The starting design is a 75-residue minibinder that lays its first strand alongside a strand of its target, an N-acetyltransferase from the Brucella/Ochrobactrum group. Two binder helices cover the neighbouring surface.

Target sequence: MIETALFGWQPVRGSHSIIGEFVCKIVFDDPYALDKYAAMGFFEDGELIAGVLFHNWHPESGVMEMTAGSSSKRWLNRRTLQQIMSLVFDGFKNQLVVMRVSDRNQNMIRIARAYGFSETFIPRLRGRDEGEFIFTLTDDDWRNGRFFKASIDR

Starting binder sequence: SLQDNGWRLVFDDPELQEKFINYDLFMRQREDDEGRTVITVIFAAEDEDGNPIEEVYIIVVDGDDVTTTVYTRPV

Folding the sequences together gives this model.
């Protein structure tokens, strides 16, 4: 059973930093790579197995960036995808979500493509030998997509 | 379904969604010992004297029945 928890931008408890450090260690090899975010944790039998950080929020334009990291493949499914996307689009009222993904992170690239994100590649954005994909999904893309339609049929 | 994503109880309620946007918070969905879906939302707030408090929402979903309990507590 996967339990989910969200900590806001100014956390009520100290557990906010645990989720952020977990994700940033996996994604950036630096637990302190990001310093301002909302954090969603994914717990299996009380153990943190994945997290998504929501950061770089521009509420005036309705744009938010998210960064995900996991130690298990069992965290991303229909239920957790719906929780993530409803949070971005219905909770925070965004019209566009952005993921910045290293060209070395083939697993996240495959996931983003499978979920219908649009992409733009920018060479050298992470260094002389490392490019970065900018993946985007609009609220219209989400609501017209098969995963949202499946959620409303139940 | 609300069992899959009970967070919609917060996002689809205009007053709770307004608080979600404007207040720092914690939110969790879990299943209790009786198999009911329980959504906990805790908003950071202040009392009349400016002391930090928490406003706690416990939303229990049992089939078609939705019960909400609201209380405050000191930090």
């Amino acid at each position: 059973m996967i339990e989910t928890a969200l900590f806001g931008w100014q956390p009520v408890r100290g557990s906010h930093s645990i989720i952020g450090e977990f994700v940033c260690k996996i994604v950036f090899d630096d637990p302190y790579a990001l310093d301002k975010y909302a954090a969603m944790g994914f717990f299996e039998d009380g153990e943190l197995i994945a997290g998504v950080l929501f950061h770089n929020w521009h509420p005036e334009s309705g744009v938010m960036e998210m960064t995900a990291g996991s130690s298990s493949k069992r965290w991303l499914n229909r239920r957790t995808l719906q929780q993530i996307m409803s949070l971005v689009f219905d909770g925070f009222k965004n019209q566009l979500v952005v993921m910045r993904v290293s060209d070395r992170n083939q697993n996240m690239i495959r996931i983003a493509r499978a979920y219908g994100f649009s992409e733009t590649f920018i060479p050298r954005l992470r260094g002389r030998d490392e490019g970065e994909f900018i993946f985007t999904l609009t609220d219209d893309d989400w609501r017209n997509g098969r995963f949202f339609k499946a959620s409303i049929d139940r | 379904s609300l069992q899959d994503n009970g967070w919609r109880l917060v996002f689809d309620d205009p007053e709770l969604q307004e608080k979600f946007i404007n207040y720092d918070l914690f939110m969790r969905q879990r299943e209790d010992d009786e198999g009911r879906t329980v959504i906990t939302v805790i908003f950071a707030a202040e009392d009349e004297d400016g002391n930090p408090i928490e406003e706690v929402y416990i939303i229990v979903v049992d089939g078609d029945d939705v019960t909400t309990t609201v209380y405050t507590r000191p930090v």

Nothing here is measured: the structures and all effects on binding are a model's predictions.

The strands pair through backbone hydrogen bonds, from binder L25, M27 and Q29 to target G8, L6 and T4. Binder W7 rests on that target strand and on target M40. Binder F11 lies against the target helix at S86, L87, D90 and G91, and binder F20 spans helix and strand. Polar contacts include a hydrogen bond from binder N5 to target S86 and a salt bridge from binder R8 to target D90.

Every replacement is in the binder. Each mutant is built on and compared with the reference, the best design so far.

## Mutant 1: positions 5, 20 and 26

N5→D + F20→W + F26→A ranks far lower than the starting design. The model cannot place this binder reliably, so its new contacts are unknown. Tryptophan may be too bulky where binder F20 fits among target L6, L87, G91 and F92, and alanine lacks the ring that binder F26 lays on target A5 and F7. Aspartate also puts a charge beside the target helix. Any of these could matter.

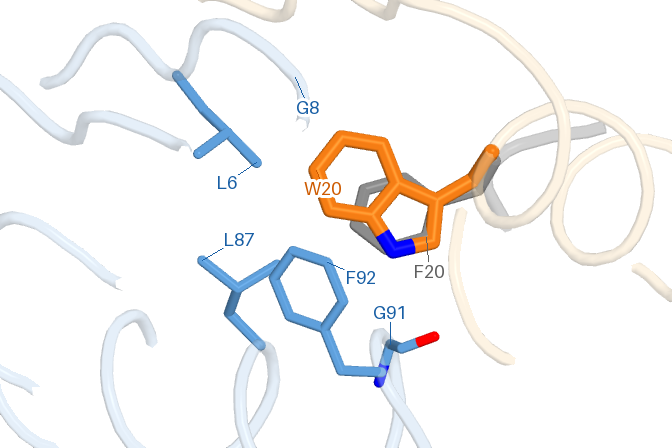
F20→W beside target L6, L87, G91 and F92, with the old side chain gray, the new one orange and target residues blue. Only one of the repeated predictions is pictured each time, with dashes for its possible hydrogen bonds; only those that persist from model to model count as bonds in the text.

## Mutant 2: positions 1, 9 and 24

With S1→G + L9→V + D24→N, computed binding goes up. Binder D24 hydrogen-bonds to the backbone of target W9 and Q10, whereas asparagine only grazes target L6, G8 and W9. Binder position 1 loses a faint touch on target S151, and position 9 has no lasting contact either way. These contacts do not explain the gain. All three replacements carry forward into the new reference.

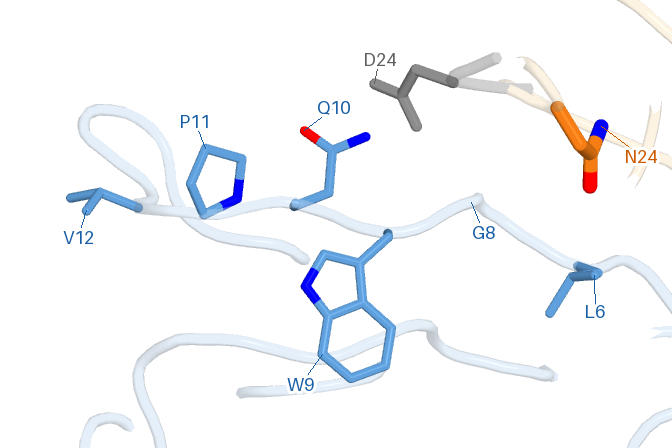
D24→N near target L6, G8, W9 and Q10.

## Mutant 3: positions 5, 11 and 28

N5→D + F11→L + R28→Y is much less likely to bind, by the model. Aspartate loses the hydrogen bonds that binder N5 makes to target S86 and the Q82 backbone. Leucine reaches only S86 of the target patch under binder F11, and binder I21 leaves target F92. Tyrosine gains a hydrogen bond to target E3 and wider strand contact, apparently too little to offset the losses along the helix.

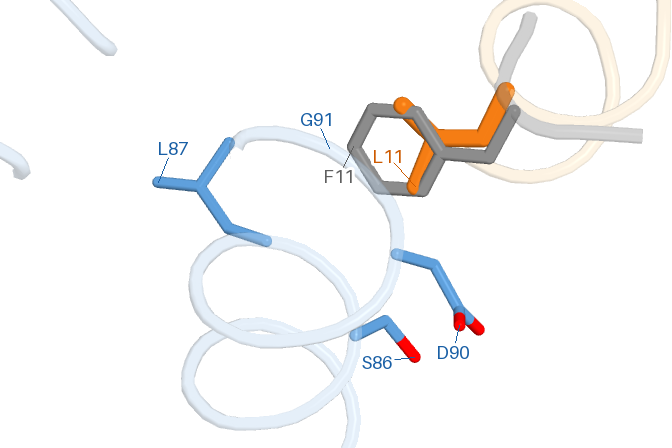
F11→L with target S86, L87, D90 and G91.

## Mutant 4: positions 3, 7 and 17

Q3→F + W7→K + Q17→H sends computed binding sharply down. Binder W7 sits against target T4, L6, M40 and L87, a largely nonpolar patch, but lysine lies against target D90 instead. The pose shifts, the new phenylalanine meets target M40 and Q83, and binder N5 loses its hydrogen bonds. Histidine preserves the contacts of binder Q17, which suggests the trouble lies elsewhere.

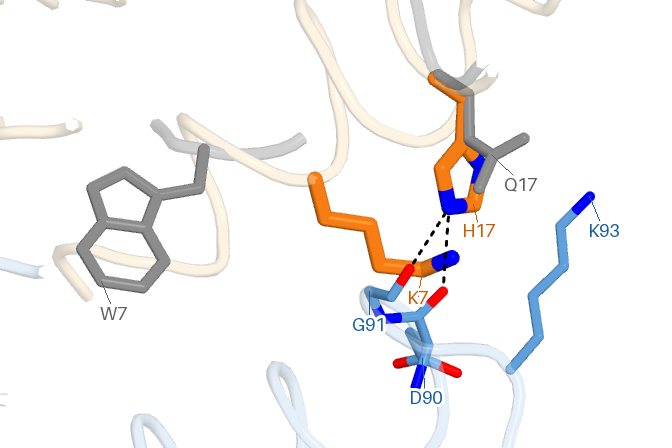
W7→K + Q17→H near target D90, G91 and K93, with the old binder laid onto the new pose.

## Mutant 5: position 27

M27→Q alone ranks far below the reference. The backbone hydrogen bond to target L6 survives, but the side-chain packing against that leucine disappears. Glutamine is about as long as methionine, with a polar tip, so strand pairing here seems to need the support of a well-fitting nonpolar side chain.

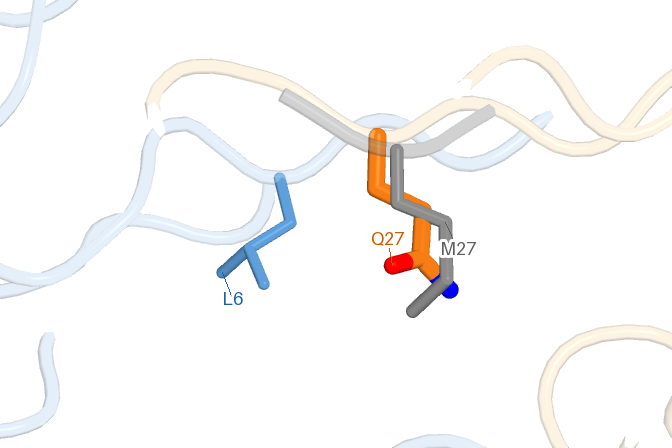
M27→Q next to target L6.

## Mutant 6: positions 26, 27 and 28

For F26→L + M27→F + R28→A, computed binding drops steeply. Leucine keeps contact with target F7 but loses A5, and alanine gives up target A5 too, merely brushing T4. Phenylalanine retains the backbone bond to target L6 without methionine's packing. Shape may therefore count as well as greasiness at binder position 27, though the three effects cannot be separated.

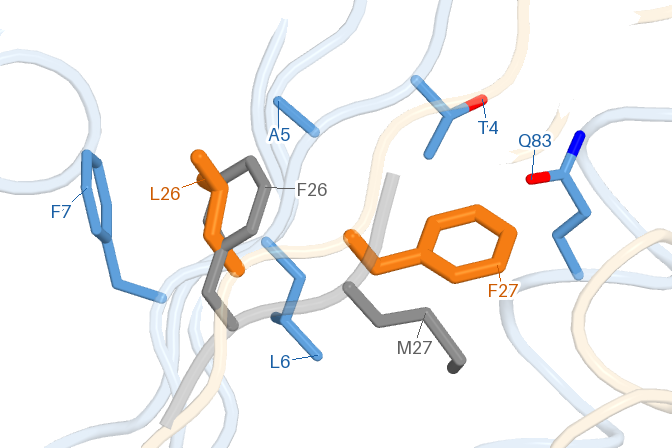
F26→L + M27→F along target T4, A5, L6 and F7.

## Mutant 7: positions 5, 21 and 24

The model finds N5→S + I21→E + N24→Q much less likely to bind. The shorter serine makes none of the hydrogen bonds of binder N5. Binder I21 leans on target W57, F92 and K93, while glutamate keeps only the lysine, plausibly because a charge suits the aromatic rings poorly. Binder position 24 stays in marginal contact.

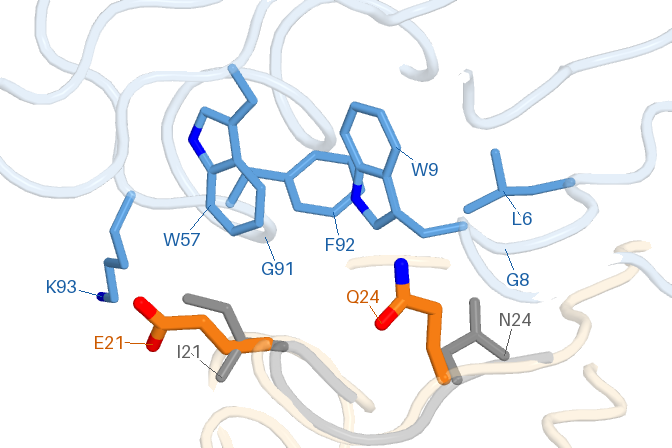
I21→E + N24→Q with target G8, W57, F92 and K93.

## Mutant 8: position 29

Q29→V ranks lower. Valine still pairs with the backbone of target T4, but it cannot make glutamine's hydrogen bond to target Q83. Although valine generally suits strands, this position appears to benefit from a longer polar side chain that reaches across to the target helix.

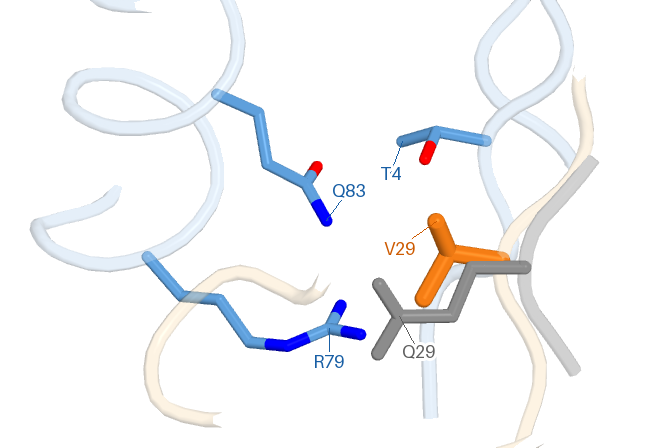
Q29→V with target T4, R79 and Q83.

## Mutant 9: position 11

F11→S takes computed binding far down. The phenyl ring covers target S86, L87, D90 and G91, whereas serine touches only D90. Elsewhere, binder W7 loses target T4, and binder I21 loses target W57 and F92. Glycine leaves an open spot on a helix where a ring can lie close, and filling this one probably steadies the surrounding interface.

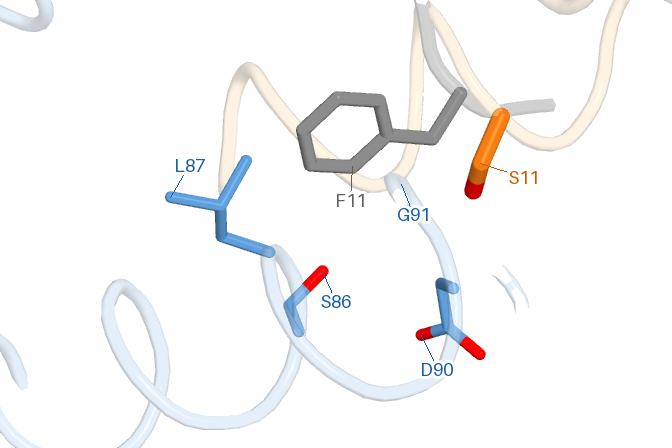
F11→S against target S86, L87, D90 and G91.

## Mutant 10: positions 4, 27 and 28

D4→N + M27→F + R28→E falls far lower in the ranking. No dependable pose emerges, so the cause is uncertain. Binder D4 has little contact to lose, but M27 and R28 rest on target L6 and A5. Phenylalanine may fit poorly, and glutamate could bring a negative charge near target E3.

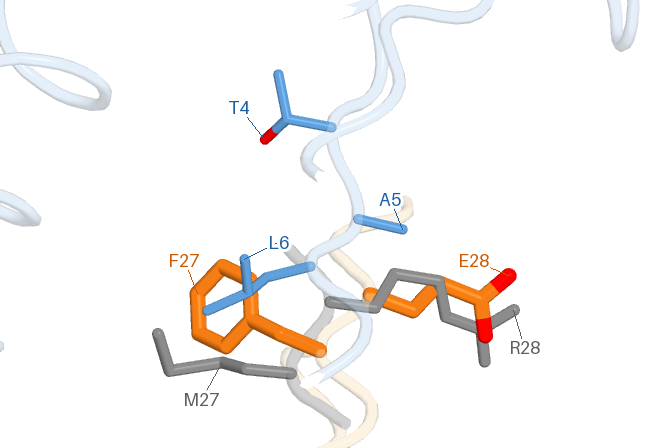
M27→F + R28→E near target T4, A5 and L6, with the mutant laid onto the reference pose.

## Mutant 11: position 7

With W7→E, the design is far less likely to bind, by the model, which settles on no clear placement. Tryptophan's neighbours are target T4, L6, M40 and L87. A carboxylate there would have to shed water with no positive partner among them, a likely reason for the drop.

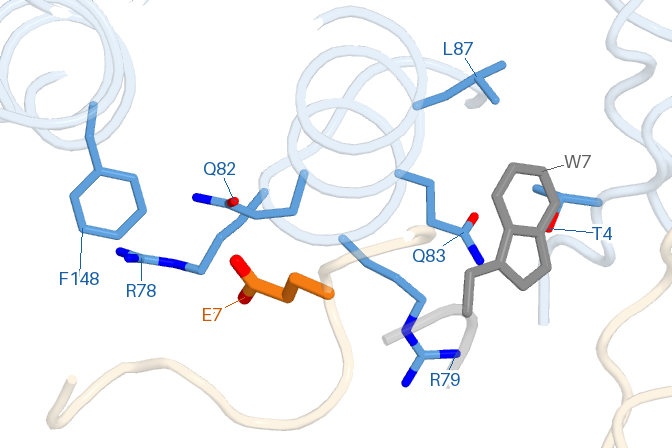
W7→E near target T4, Q83 and L87, with the mutant laid onto the reference pose.

## Mutant 12: positions 3, 8 and 20

Under Q3→E + R8→W + F20→M, computed binding goes down heavily. Methionine keeps target L87 and G91 but misses L6 and F92, ending this residue's bridge between helix and strand. Tryptophan lies against target S86, D90 and R154 at the cost of the D90 salt bridge, and glutamate finds no stable partner. Binder Q29 also loses its backbone bond, and binder R73 approaches the like-charged target R13. No single cause can be isolated.

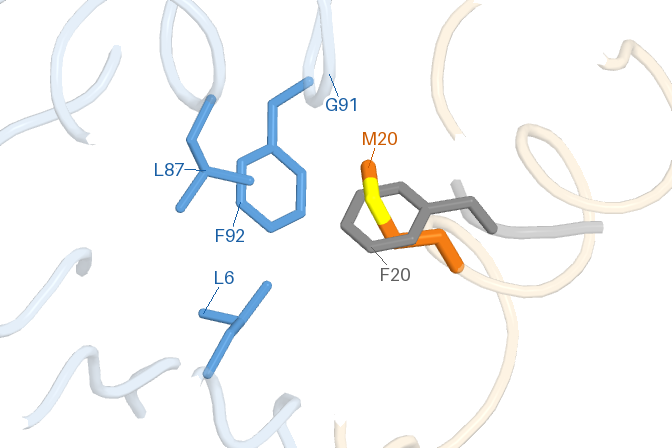
F20→M among target L6, L87, G91 and F92.

## Mutant 13: position 11

F11→M ranks far lower. Methionine reaches target L87 and G91 but leaves S86 and D90 uncovered. Binder N5, W7 and Q17 also lose packing on target Q83, M40 and K93, respectively. Together with the serine and leucine mutants, this suggests that the site needs a broad, flat ring, and that nonpolar character alone is insufficient.

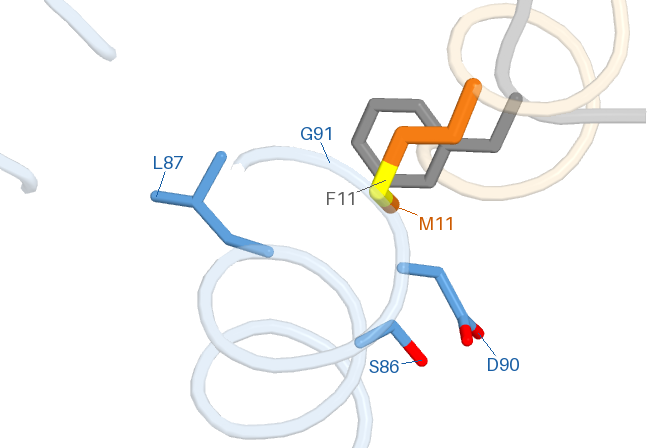
F11→M beside target S86, L87, D90 and G91.

## Mutant 14: position 5

N5→V makes the design less likely to bind, by the model. Valine still sits against target Q82 and Q83, but the hydrogen bonds to S86 and the Q82 backbone are gone. Because this replacement comes alone, it is the clearest sign that asparagine's amide contributes more than bulk.

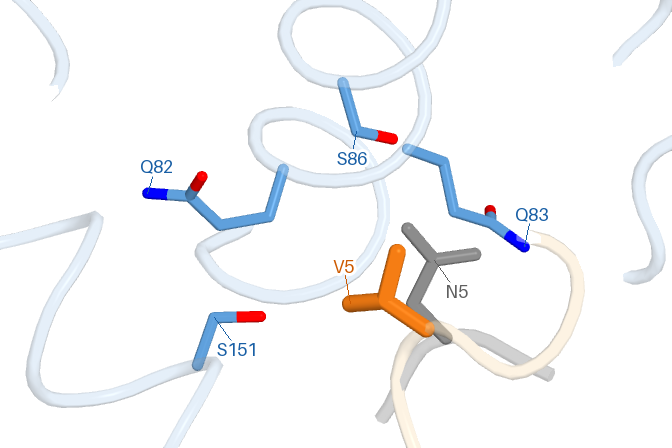
N5→V with target Q82, Q83 and S86.

## Mutant 15: positions 7, 24 and 27

W7→D + N24→M + M27→Y probably ranks lower, though the result is uncertain. Aspartate exchanges tryptophan's nonpolar contacts for a hydrogen bond to target S86, while binder N5 loses its own hydrogen bonds. Methionine settles against target L6 and G8, and tyrosine keeps both the backbone bond and the packing with L6. These strand contacts may cushion the loss of tryptophan.

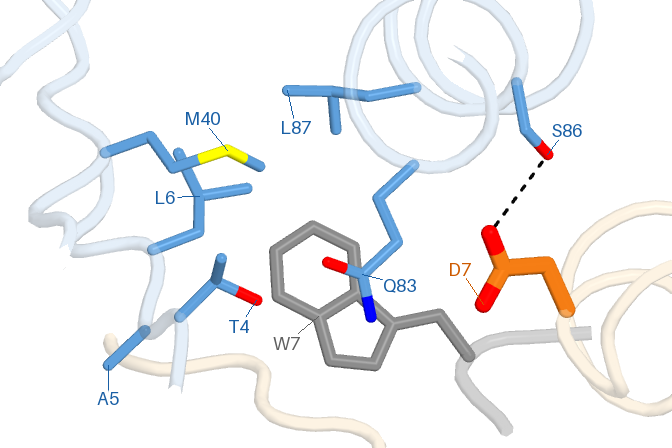
W7→D with target T4, L6, M40, S86 and L87.

## Mutant 16: positions 5, 24 and 29

N5→K + N24→L + Q29→V brings a large fall in computed binding. Leucine gains contact with target L6 and G8, and binder L25 with target Q10. However, lysine holds none of the helix contacts of binder N5, valine only skims target T4, and binder M27 stops packing against target L6. Extra contact at one end of the strand seems unable to repay these losses.

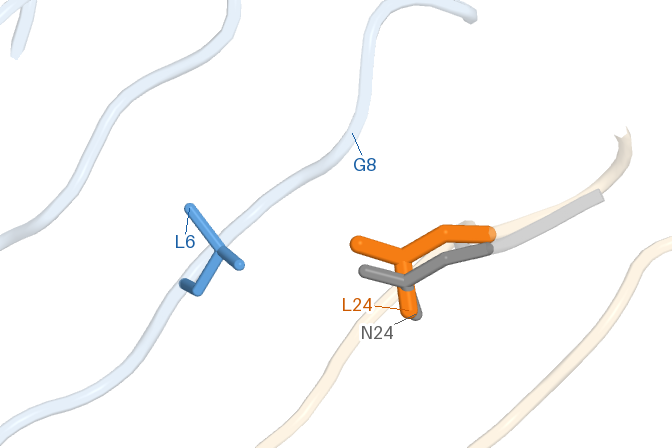
N24→L next to target L6 and G8.

## Mutant 17: position 7

W7→F ranks higher and becomes the reference. The smaller ring keeps target T4 and M40 while giving up L6 and L87, and binder D4 gains a backbone hydrogen bond to target Q83. Unlike the charged replacements tried here, phenylalanine preserves an aromatic face, and its compactness may let the nearby binder loop settle closer.

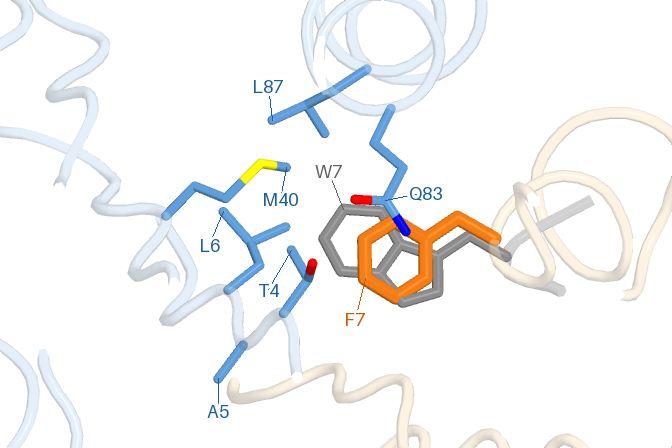
W7→F with target T4, L6, M40, Q83 and L87.

## Mutant 18: positions 11, 25 and 30

F11→N + L25→M + R30→F is far less likely to bind, by the model, and yields no trustworthy pose. Binder L25 pairs with target G8 through its backbone, which methionine could also do, and binder R30 rests on target E3. Given the single replacements of binder F11, losing that ring is the leading suspect, though the other changes may contribute.

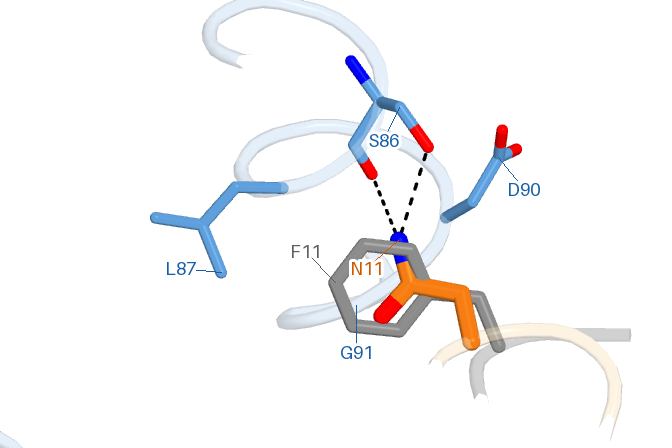
F11→N near target S86, L87, D90 and G91.

## What this target wants

The best design is mutant 17, carrying S1→G + W7→F + L9→V + D24→N. It ranks far higher than the start, and the model is confident in its interface.

Final binder sequence: GLQDNGFRVVFDDPELQEKFINYNLFMRQREDDEGRTVITVIFAAEDEDGNPIEEVYIIVVDGDDVTTTVYTRPV

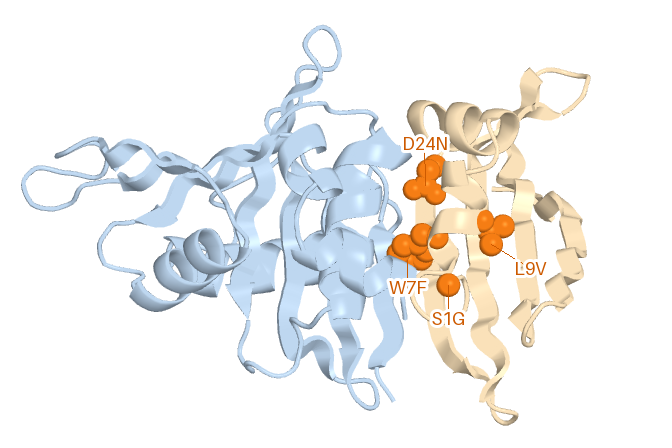
The whole final complex, with the target pale blue, the binder pale orange and side chains that differ from the start as orange spheres.

The predictions favor a binder strand whose positions 25, 27 and 29 pair with target G8, L6 and T4, supported by fitting side chains. Methionine at binder position 27 covers target L6, and glutamine at 29 reaches target Q83. Binder F26 and R28 add packing, though neither is tested alone.

Next to that strand, the model prefers aromatic rings: binder F11 over the target helix around L87 and G91, and phenylalanine rather than tryptophan at binder position 7, against target T4 and M40. Binder F20 and I21 appear to supply useful nonpolar contact around target F92, on the evidence of combined replacements. Asparagine at binder position 5 provides hydrogen bonds to the target helix.

The predictions argue against a charge at binder position 7, a nonaromatic residue at 11, glutamine at 27, and removing the amides at 5 and 29. In these mutants, new contacts elsewhere never fully make up for such changes in computed binding.